Student: The target is a DUF222 domain-containing protein from Geodermatophilaceae: MTTLPADLLPEIDRRITAAHSALGTARTGFTEYPTGEALTECETAEATLNELLELRFALTRGVGGAHSRALARARAA

The starting nanobody, numbered sequentially along its chain, is: QVQLQESGGGLVQAGGSLRLSCAASGTTSNIRYMGWYRQAPGKERELVAGIFSDGFTNYADSVKGRFTISRDNAKNTVYLQMNSLKPEDTAVYYCAVFVRDPGDPSRITDYWGQGTQVTVSS

Folding the sequences together gives this model.
Amino acid sequence: MTTLPADLLPEIDRRITAAHSALGTARTGFTEYPTGEALTECETAEATLNELLELRFALTRGVGGAHSRALARARAA
Amino acid sequence: QVQLQESGGGLVQAGGSLRLSCAASGTTSNIRYMGWYRQAPGKERELVAGIFSDGFTNYADSVKGRFTISRDNAKNTVYLQMNSLKPEDTAVYYCAVFVRDPGDPSRITDYWGQGTQVTVSS
């Protein structure tokens, strides 16, 4: 059983907070200048946030291969 | 090819309420943002409230706490509930939808309603 390194969750949570803020900024940008590029920024920011949330879930609740992949992804980030 | 049908405008005394409706029909599957905009005489059009396809909403600072946007996805209809109306809310209100082009994802096409007058008397 691999325990979660103590320093990984704080870093992932920091990135989640930043991604949530970036999504808010992107949404404001689209509402002011509604272009395809601005919409893509919203979608990219949302995907980044969802990826980090998924990673956090796998790190804390995952078992076996899912946990190992999450740990590798967290360390590469 | 989106058609918009607006309703609900009118004359109301300050402090009153109105509810605007905007029904979208036609090719609605690629609508990514729906919103209400307003334009008073001599002023530029401004966003009042909008709702993204995932349900996230945003509001102009001047209407926060007084106006609420909502969406009925089954009817492709967006609503604007306007409470505690003030004379400065007097404007033509436009419904708009923003559609991502199916052939070119970098392009957004916007469709606009005809506008509905909201007049708030003191």
């Amino acid at each position: 059983m691999t325990t979660l390194p103590a320093d990984l969750l704080p870093e992932i949570d920091r990135r989640i907070t930043a991604a949530h803020s970036a999504l808010g900024t992107a949404r404001t940008g689209f509402t002011e200048y509604p272009t395809g590029e601005a919409l893509t920024e919203c979608e990219t920011a949302e995907a980044t946030l969802n990826e980090l949330l998924e990673l956090r879930f796998a790190l804390t609740r995952g078992v076996g291969g899912a946990h190992s992949r999450a740990l590798a992804r967290a360390r590469a980030a | 090819q989106v058609q918009l049908q607006e309703s609900g405008g009118g004359l109301v005394q300050a402090g009153g309420s109105l509810r605007l409706s905007c029904a979208a029909s036609g090719t609605t599957s690629n609508i990514r943002y729906m919103g209400w905009y307003r334009q008073a005489p001599g002023k530029e059009r401004e966003l009042v409230a909008g709702i993204f396809s995932d349900g996230f909403t945003n509001y102009a600072d001047s209407v926060k706490g007084r106006f609420t946007i909502s969406r009925d996805n089954a009817k492709n209809t967006v609503y604007l509930q306007m409470n505690s109306l003030k004379p400065e809310d007097t404007a033509v209100y436009y419904c708009a939808v923003f559609v991502r082009d199916p052939g070119d994802p970098s392009r957004i096409t916007d469709y606009w309603g005809q506008g509905t007058q909201v007049t708030v008397s003191s």

Tutor: Every structure here, and every gain, loss or neutral result, is a computational estimate rather than a measurement.

Student: What does Tyr33Trp/Phe56Trp do to the nanobody?

Tutor: It is predicted to bind about as well, so the starting design remains our reference, the best so far. In CDR1, Trp33 lies against target Phe30 and Thr31 as tyrosine does, and in CDR2, Trp56 still meets target Arg27. The larger rings find no new partners, while binder Leu47 and Phe52 lose touch with target Thr31.

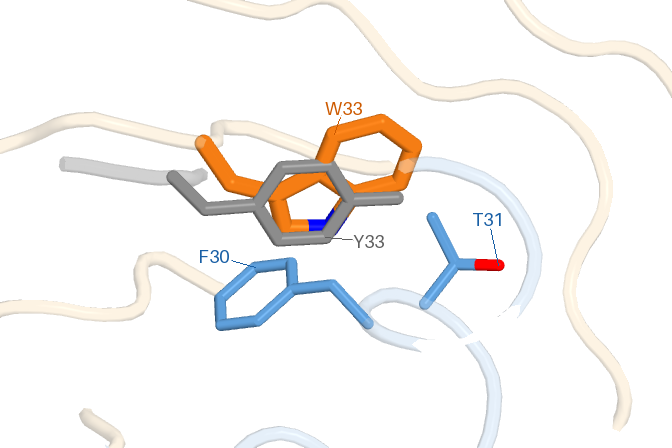
Tyr33Trp beside target Phe30 and Thr31, with the old side chain gray, the new one orange and target residues blue. In every panel, a dashed line is a polar contact in that particular model; only those that persist from model to model count as bonds in the text.

Student: What about Phe98Thr, in CDR3?

Tutor: That is expected to reduce affinity. Phe98 rests on target Phe30 and Pro34, and with threonine the binder cannot be placed reliably. A small polar side chain probably covers those nonpolar rings poorly.

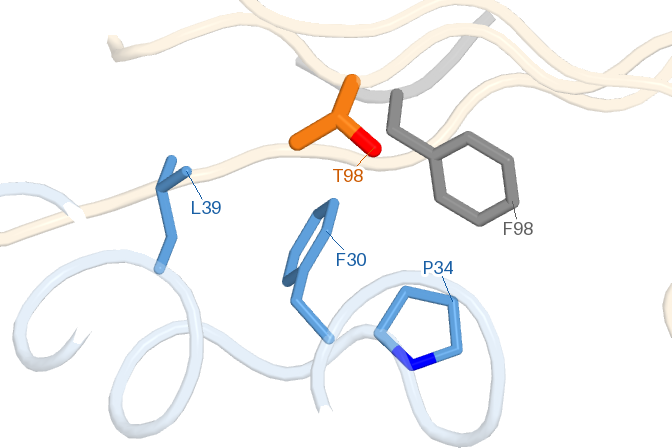
Phe98Thr with target Phe30, Pro34 and Leu39.

Student: And Tyr33Ile?

Tutor: This variant is predicted to bind far better and becomes the reference. Isoleucine keeps target Phe30 but gives up Thr31. In CDR3, binder Ile108 trades target Gly36 for Phe30 and Leu39, while binder Phe52 leaves Phe30. The gain may come from this rearranged hydrophobic packing more than from isoleucine itself.

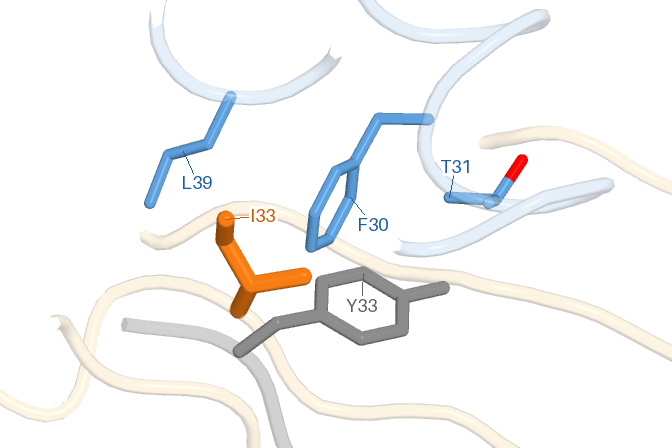
Tyr33Ile near target Phe30, Thr31 and Leu39.

Student: How does Ser53Arg/Asn58Glu fare, in CDR2?

Tutor: It is computed to be strongly unfavorable, with no dependable binding arrangement. Ser53 has no steady partner, but Asn58 touches target Thr28 and hydrogen-bonds to Thr31. Glutamate adds charge and cannot donate a hydrogen bond as the amide can, which may matter, though the arginine could also be responsible.

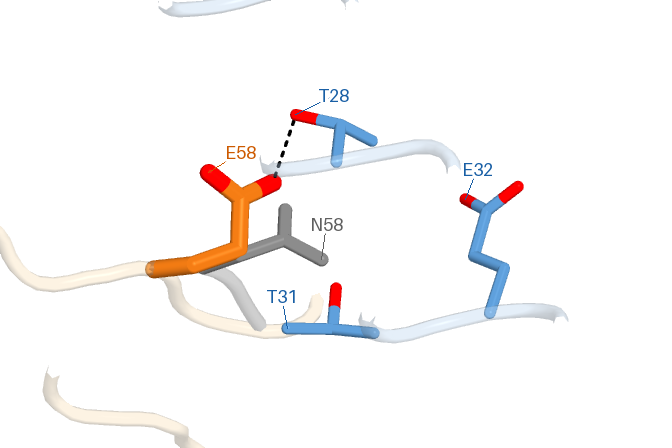
Asn58Glu with target Thr28, Thr31 and Glu32.

Student: What happens with Asp54Gly in that loop?

Tutor: Predicted binding is much worse. The salt bridge from Asp54 to target Arg27 is removed, and the binder's position becomes uncertain. Glycine offers no polar side chain in exchange and may also loosen the loop.

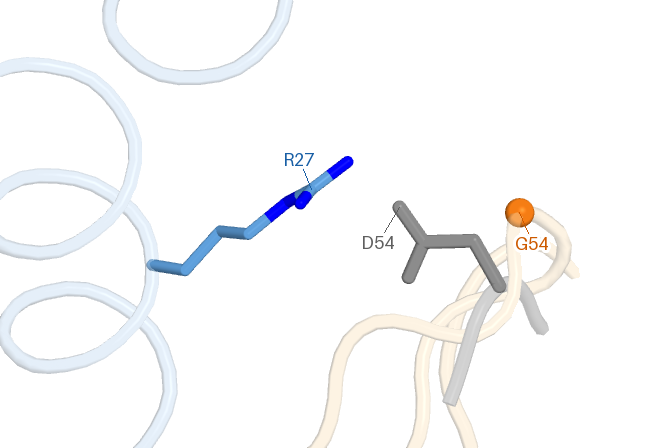
Asp54Gly beside target Arg27.

Student: What about Ile33Tyr/Thr57Ile?

Tutor: The pair is expected to enhance affinity and is carried forward. The binder shifts, and the restored Tyr33 meets target Phe30 and Thr31. Framework Tyr37 gains target Thr31 and Pro34, while binder Phe56 loses target Gly24. In CDR1, Arg32 swaps its salt bridge from target Glu46 to Glu43 and escapes the like charge of target Arg27.

This design differs from the start only by Thr57Ile, so that CDR2 change appears valuable. Neither residue at 57 steadily contacts the target, suggesting an indirect effect.

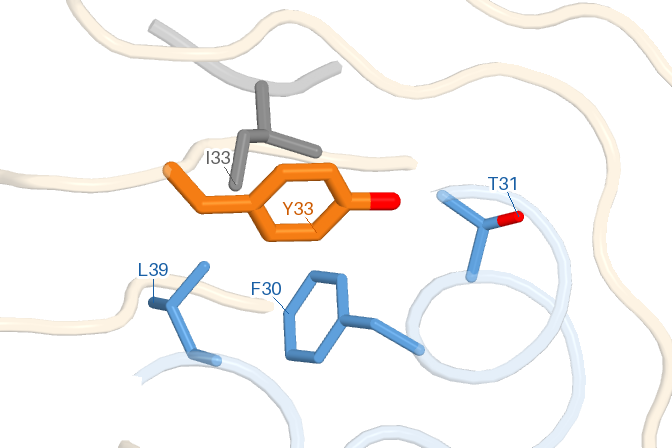
Ile33Tyr with target Phe30, Thr31 and Leu39.

Student: And Phe52Tyr/Asp54Ser, both in CDR2?

Tutor: This variant is predicted to bind better and takes over as the reference. Tyr52 keeps target Arg27, Phe30 and Leu39 and exchanges Thr31 for Cys42. Binder Tyr33 and Tyr37 also stop packing against Thr31. Asp54 pairs with target Arg27 but sits near the negative Glu46, whereas Ser54 hydrogen-bonds to that glutamate. Replacing repulsion with a hydrogen bond plausibly helps, but neither change can be credited alone.

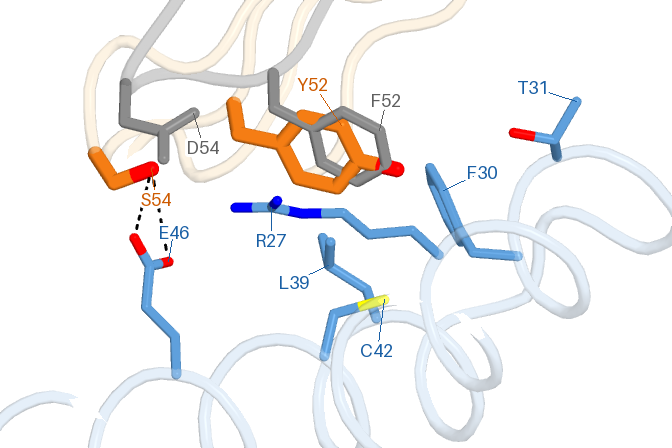
Phe52Tyr/Asp54Ser among target Arg27, Phe30, Thr31, Leu39, Cys42 and Glu46.

Student: What does Arg100Tyr do in CDR3?

Tutor: It is expected to reduce affinity sharply. Arg100 forms a salt bridge with target Glu43, which neutral tyrosine cannot replace. No convincing complex emerges, possibly because that charge pair is lost.

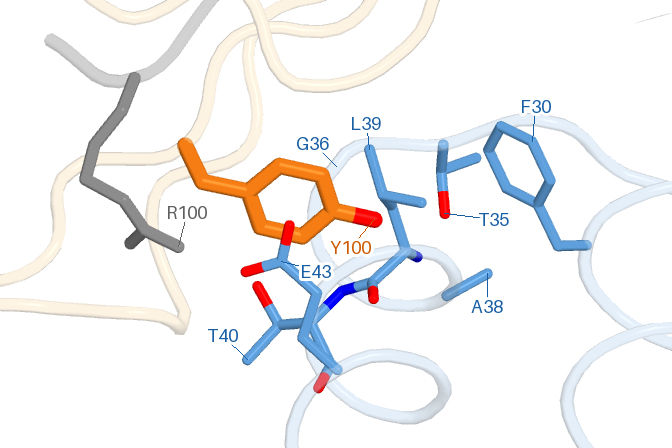
Arg100Tyr overlaid on the reference pose, near target Leu39, Thr40 and Glu43.

Student: How about Arg32Pro/Ser53Arg?

Tutor: That is computed to be unfavorable. Pro32 touches target Leu39 but gives up the salt bridge to Glu43. Ser53 only grazes that glutamate, and Arg53 finds no lasting partner. Binder Tyr37 also loses its hydrogen bond to the backbone of target Thr31. The missing polar contacts may explain the decline, though the two changes are not separated.

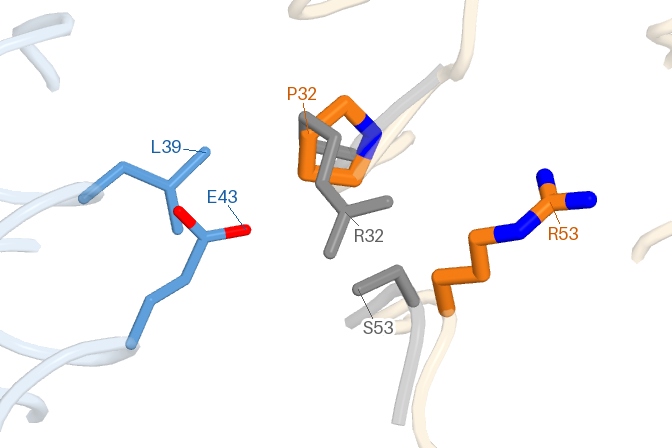
Arg32Pro/Ser53Arg with target Leu39 and Glu43.

Student: And Ile108Val?

Tutor: Predicted affinity is essentially unchanged, and the reference keeps isoleucine. Valine, one carbon shorter, still touches target Gly36 but no longer reaches Leu39, so that particular contact seems to contribute little.

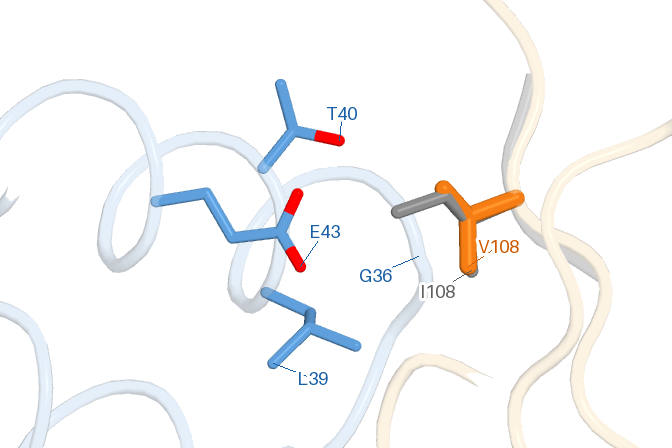
Ile108Val near target Gly36, Leu39, Thr40 and Glu43.

Student: What comes of Tyr33Asp/Phe98Tyr?

Tutor: The variant is predicted to bind far worse and has no reliable placement. In the reference, Tyr33 covers target Phe30 and Leu39, while Phe98 contacts both of those and the target's Pro34, Thr35 and Gly36. A charge and an extra hydroxyl could each be costly to bury against this largely nonpolar patch.

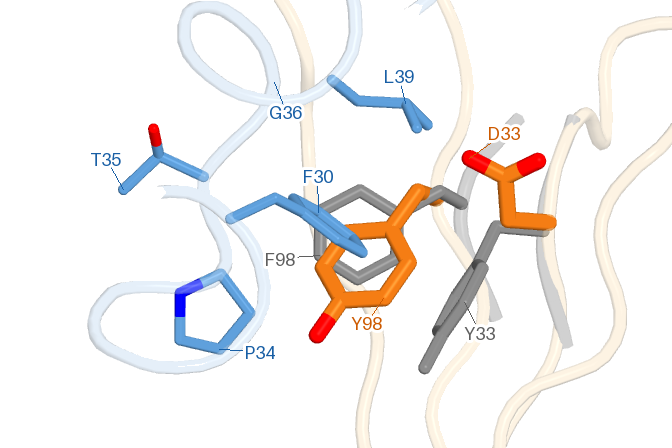
Tyr33Asp/Phe98Tyr overlaid on the reference pose, with target Phe30, Pro34, Thr35, Gly36 and Leu39.

Student: What about Phe98Val?

Tutor: A large reduction in affinity is expected, and the complex is poorly defined. Valine is hydrophobic but probably too short to span target Phe30, the Pro34 loop and Leu39 as phenylalanine does. That agrees with the threonine result.

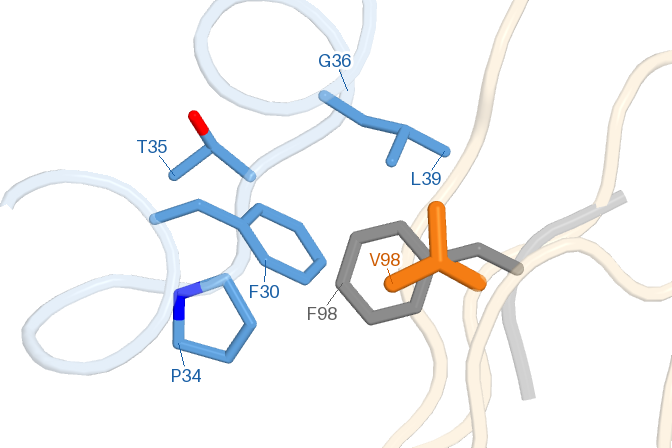
Phe98Val with target Phe30, Pro34, Thr35, Gly36 and Leu39.

Student: And Phe56Tyr?

Tutor: It is computed to be neutral, so Phe56 stays. Either ring lies against target Arg27, as tryptophan does in the earlier pair. An aromatic face suits arginine's flat charged group, and the hydroxyl adds no evident contact.

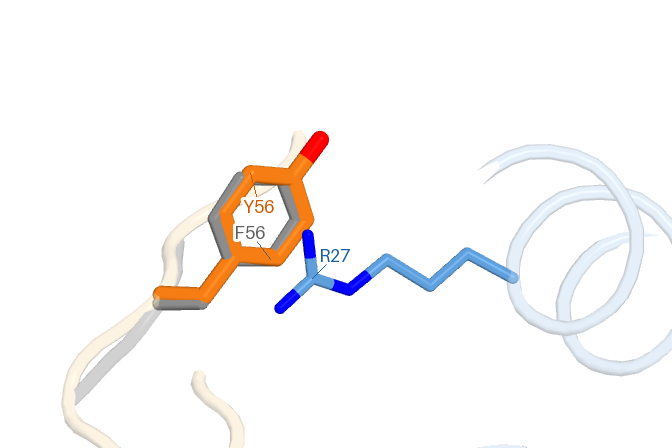
Phe56Tyr beside target Arg27.

Student: How does Tyr33Thr/Phe56Lys compare?

Tutor: It is predicted to bind much worse, without a trustworthy pose. Threonine offers less surface to target Phe30 and Leu39, and lysine replaces the ring beside target Arg27 with a like charge. Either could account for the loss.

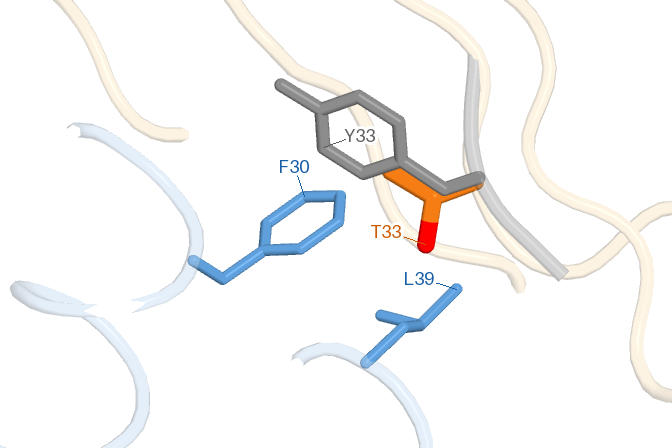
Tyr33Thr overlaid on the reference pose, with target Phe30 and Leu39.

Student: What does Tyr33Val do alone?

Tutor: That change is computed to be highly unfavorable, leaving the binding geometry unresolved. Valine may be too small to cover target Phe30 and Leu39 as tyrosine does. Isoleucine's earlier success comes with a longer side chain and a different CDR2, so it need not transfer.

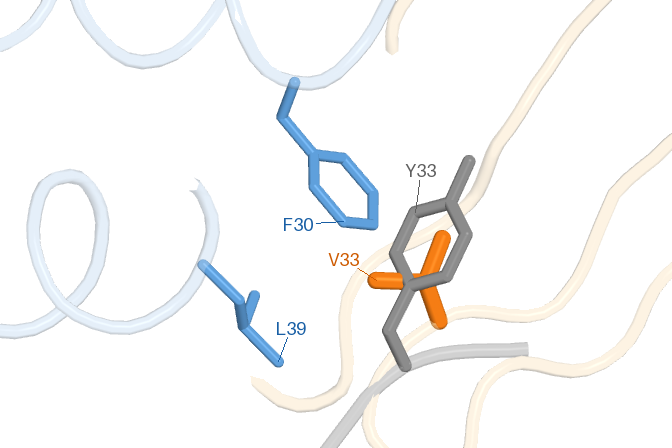
Tyr33Val beside target Phe30 and Leu39.

Student: And Phe98Trp/Arg100Leu?

Tutor: Together they are expected to reduce affinity greatly. Tryptophan may crowd the site that Phe98 fills around target Phe30 and Pro34, and leucine cannot pair with target Glu43. With two changes and no reliable structure, the cause stays open.

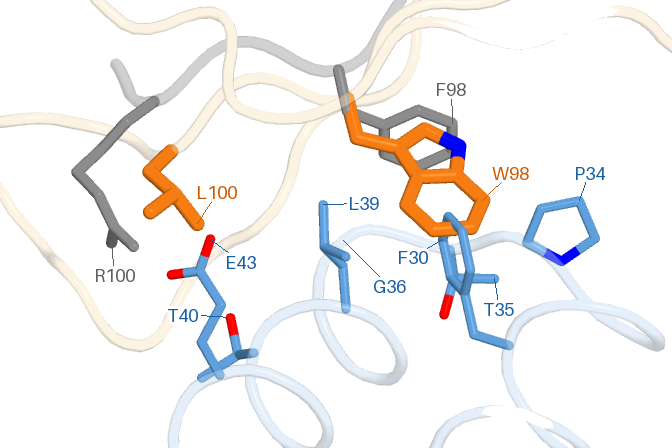
Phe98Trp/Arg100Leu overlaid on the reference pose, near target Phe30, Pro34, Leu39 and Glu43.

Student: What about Tyr33Phe?

Tutor: Binding is predicted to be much the same, and tyrosine is retained. Phenylalanine covers the same target residues, Phe30 and Leu39, which suggests that the ring does the work and the hydroxyl is dispensable.

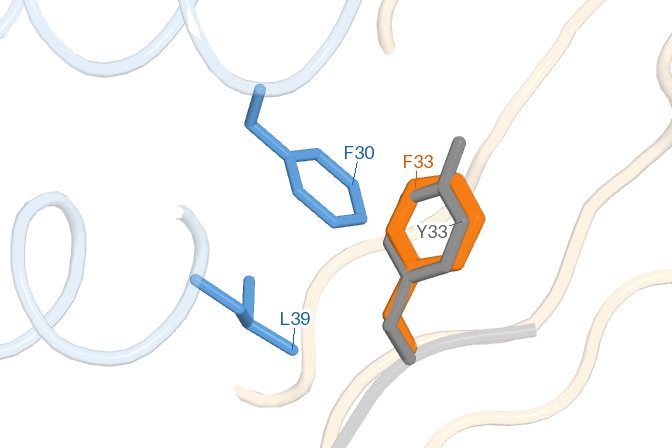
Tyr33Phe with target Phe30 and Leu39.

Student: How does Tyr33Leu/Ser54Leu fare?

Tutor: Far worse binding is predicted, with no clear placement. Leu33 removes the flat ring from target Phe30 and Leu39, while Leu54 cannot make serine's hydrogen bond to target Glu46. Both could hurt, so this does not settle whether leucine alone is tolerated at 33.

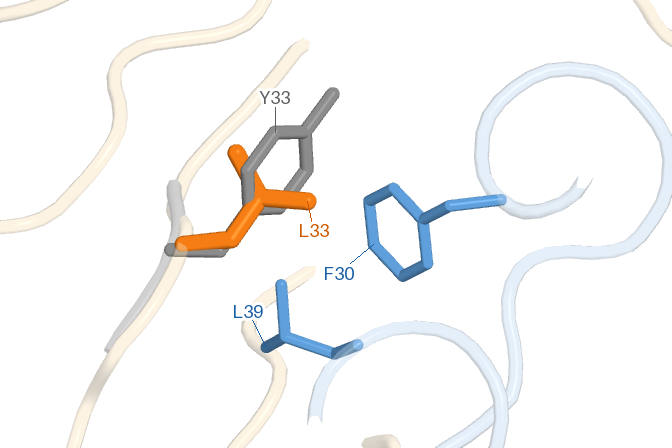
Tyr33Leu overlaid on the reference pose, beside target Phe30 and Leu39.

Student: And Tyr33Val/Asp110Met?

Tutor: The pair is computed to be very unfavorable, and its pose is uncertain. Valine again takes away the ring covering target Phe30 and Leu39, while Asp110, in CDR3, only brushes target Pro34. Since Tyr33Val alone gives a large loss, little can be inferred about methionine.

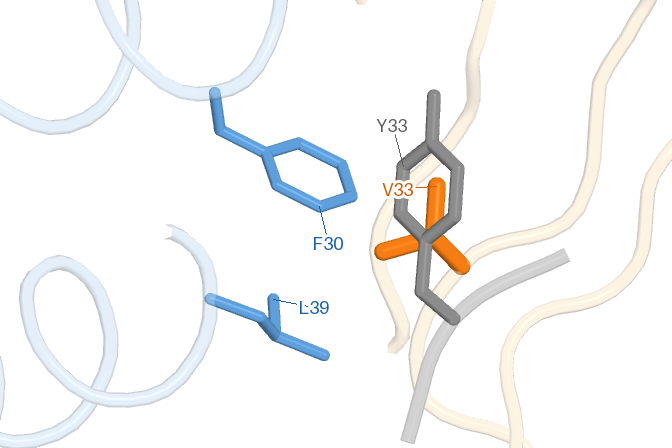
Tyr33Val near target Phe30 and Leu39.

Student: Which design is best overall?

Tutor: The one carrying Phe52Tyr/Asp54Ser/Thr57Ile. It is predicted to bind far better than the start, with a confidently modelled interface. Its sequence is: QVQLQESGGGLVQAGGSLRLSCAASGTTSNIRYMGWYRQAPGKERELVAGIYSSGFINYADSVKGRFTISRDNAKNTVYLQMNSLKPEDTAVYYCAVFVRDPGDPSRITDYWGQGTQVTVSS

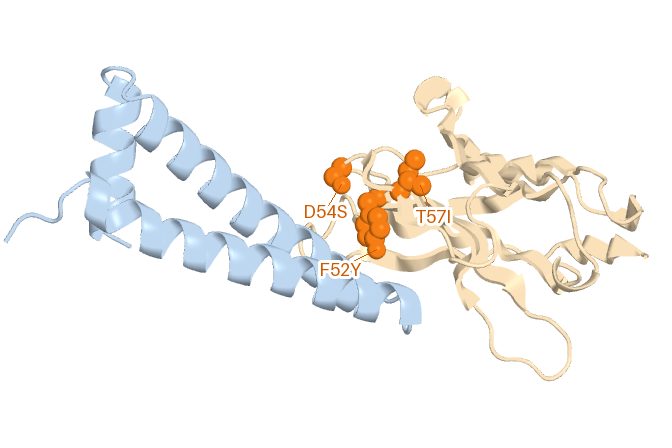
The final complex, with the target pale blue, the binder pale orange and side chains that differ from the start as orange spheres.

Student: So what does this target want from a binder?

Tutor: The predictions favor hydrophobic cover for target Phe30, Leu39 and the Pro34 loop between their helices. Binder Phe98, Tyr52 and either tyrosine or phenylalanine at 33 supply it, although isoleucine at 33 suits the starting background. Framework Tyr37 and Trp112 add packing against target Pro34, and Leu47 against target Thr31. There is more latitude at binder 56, where different aromatics can lie against target Arg27, and at 108, which accepts isoleucine or valine.

Around that patch, they favor matched polar groups: binder Arg32 and Arg100 for target Glu43, Ser54 for target Glu46, and Asn58 for target Thr31. Binder Ile57 appears to help indirectly.

They argue against shrinking binder Phe98, valine at 33, glycine at 54 and replacing the charged Arg100. Small polar residues at 33, larger rings at 98, proline at 32, leucine at 54, lysine at 56, arginine at 53 and glutamate at 58 also look risky, but that evidence comes only from paired changes.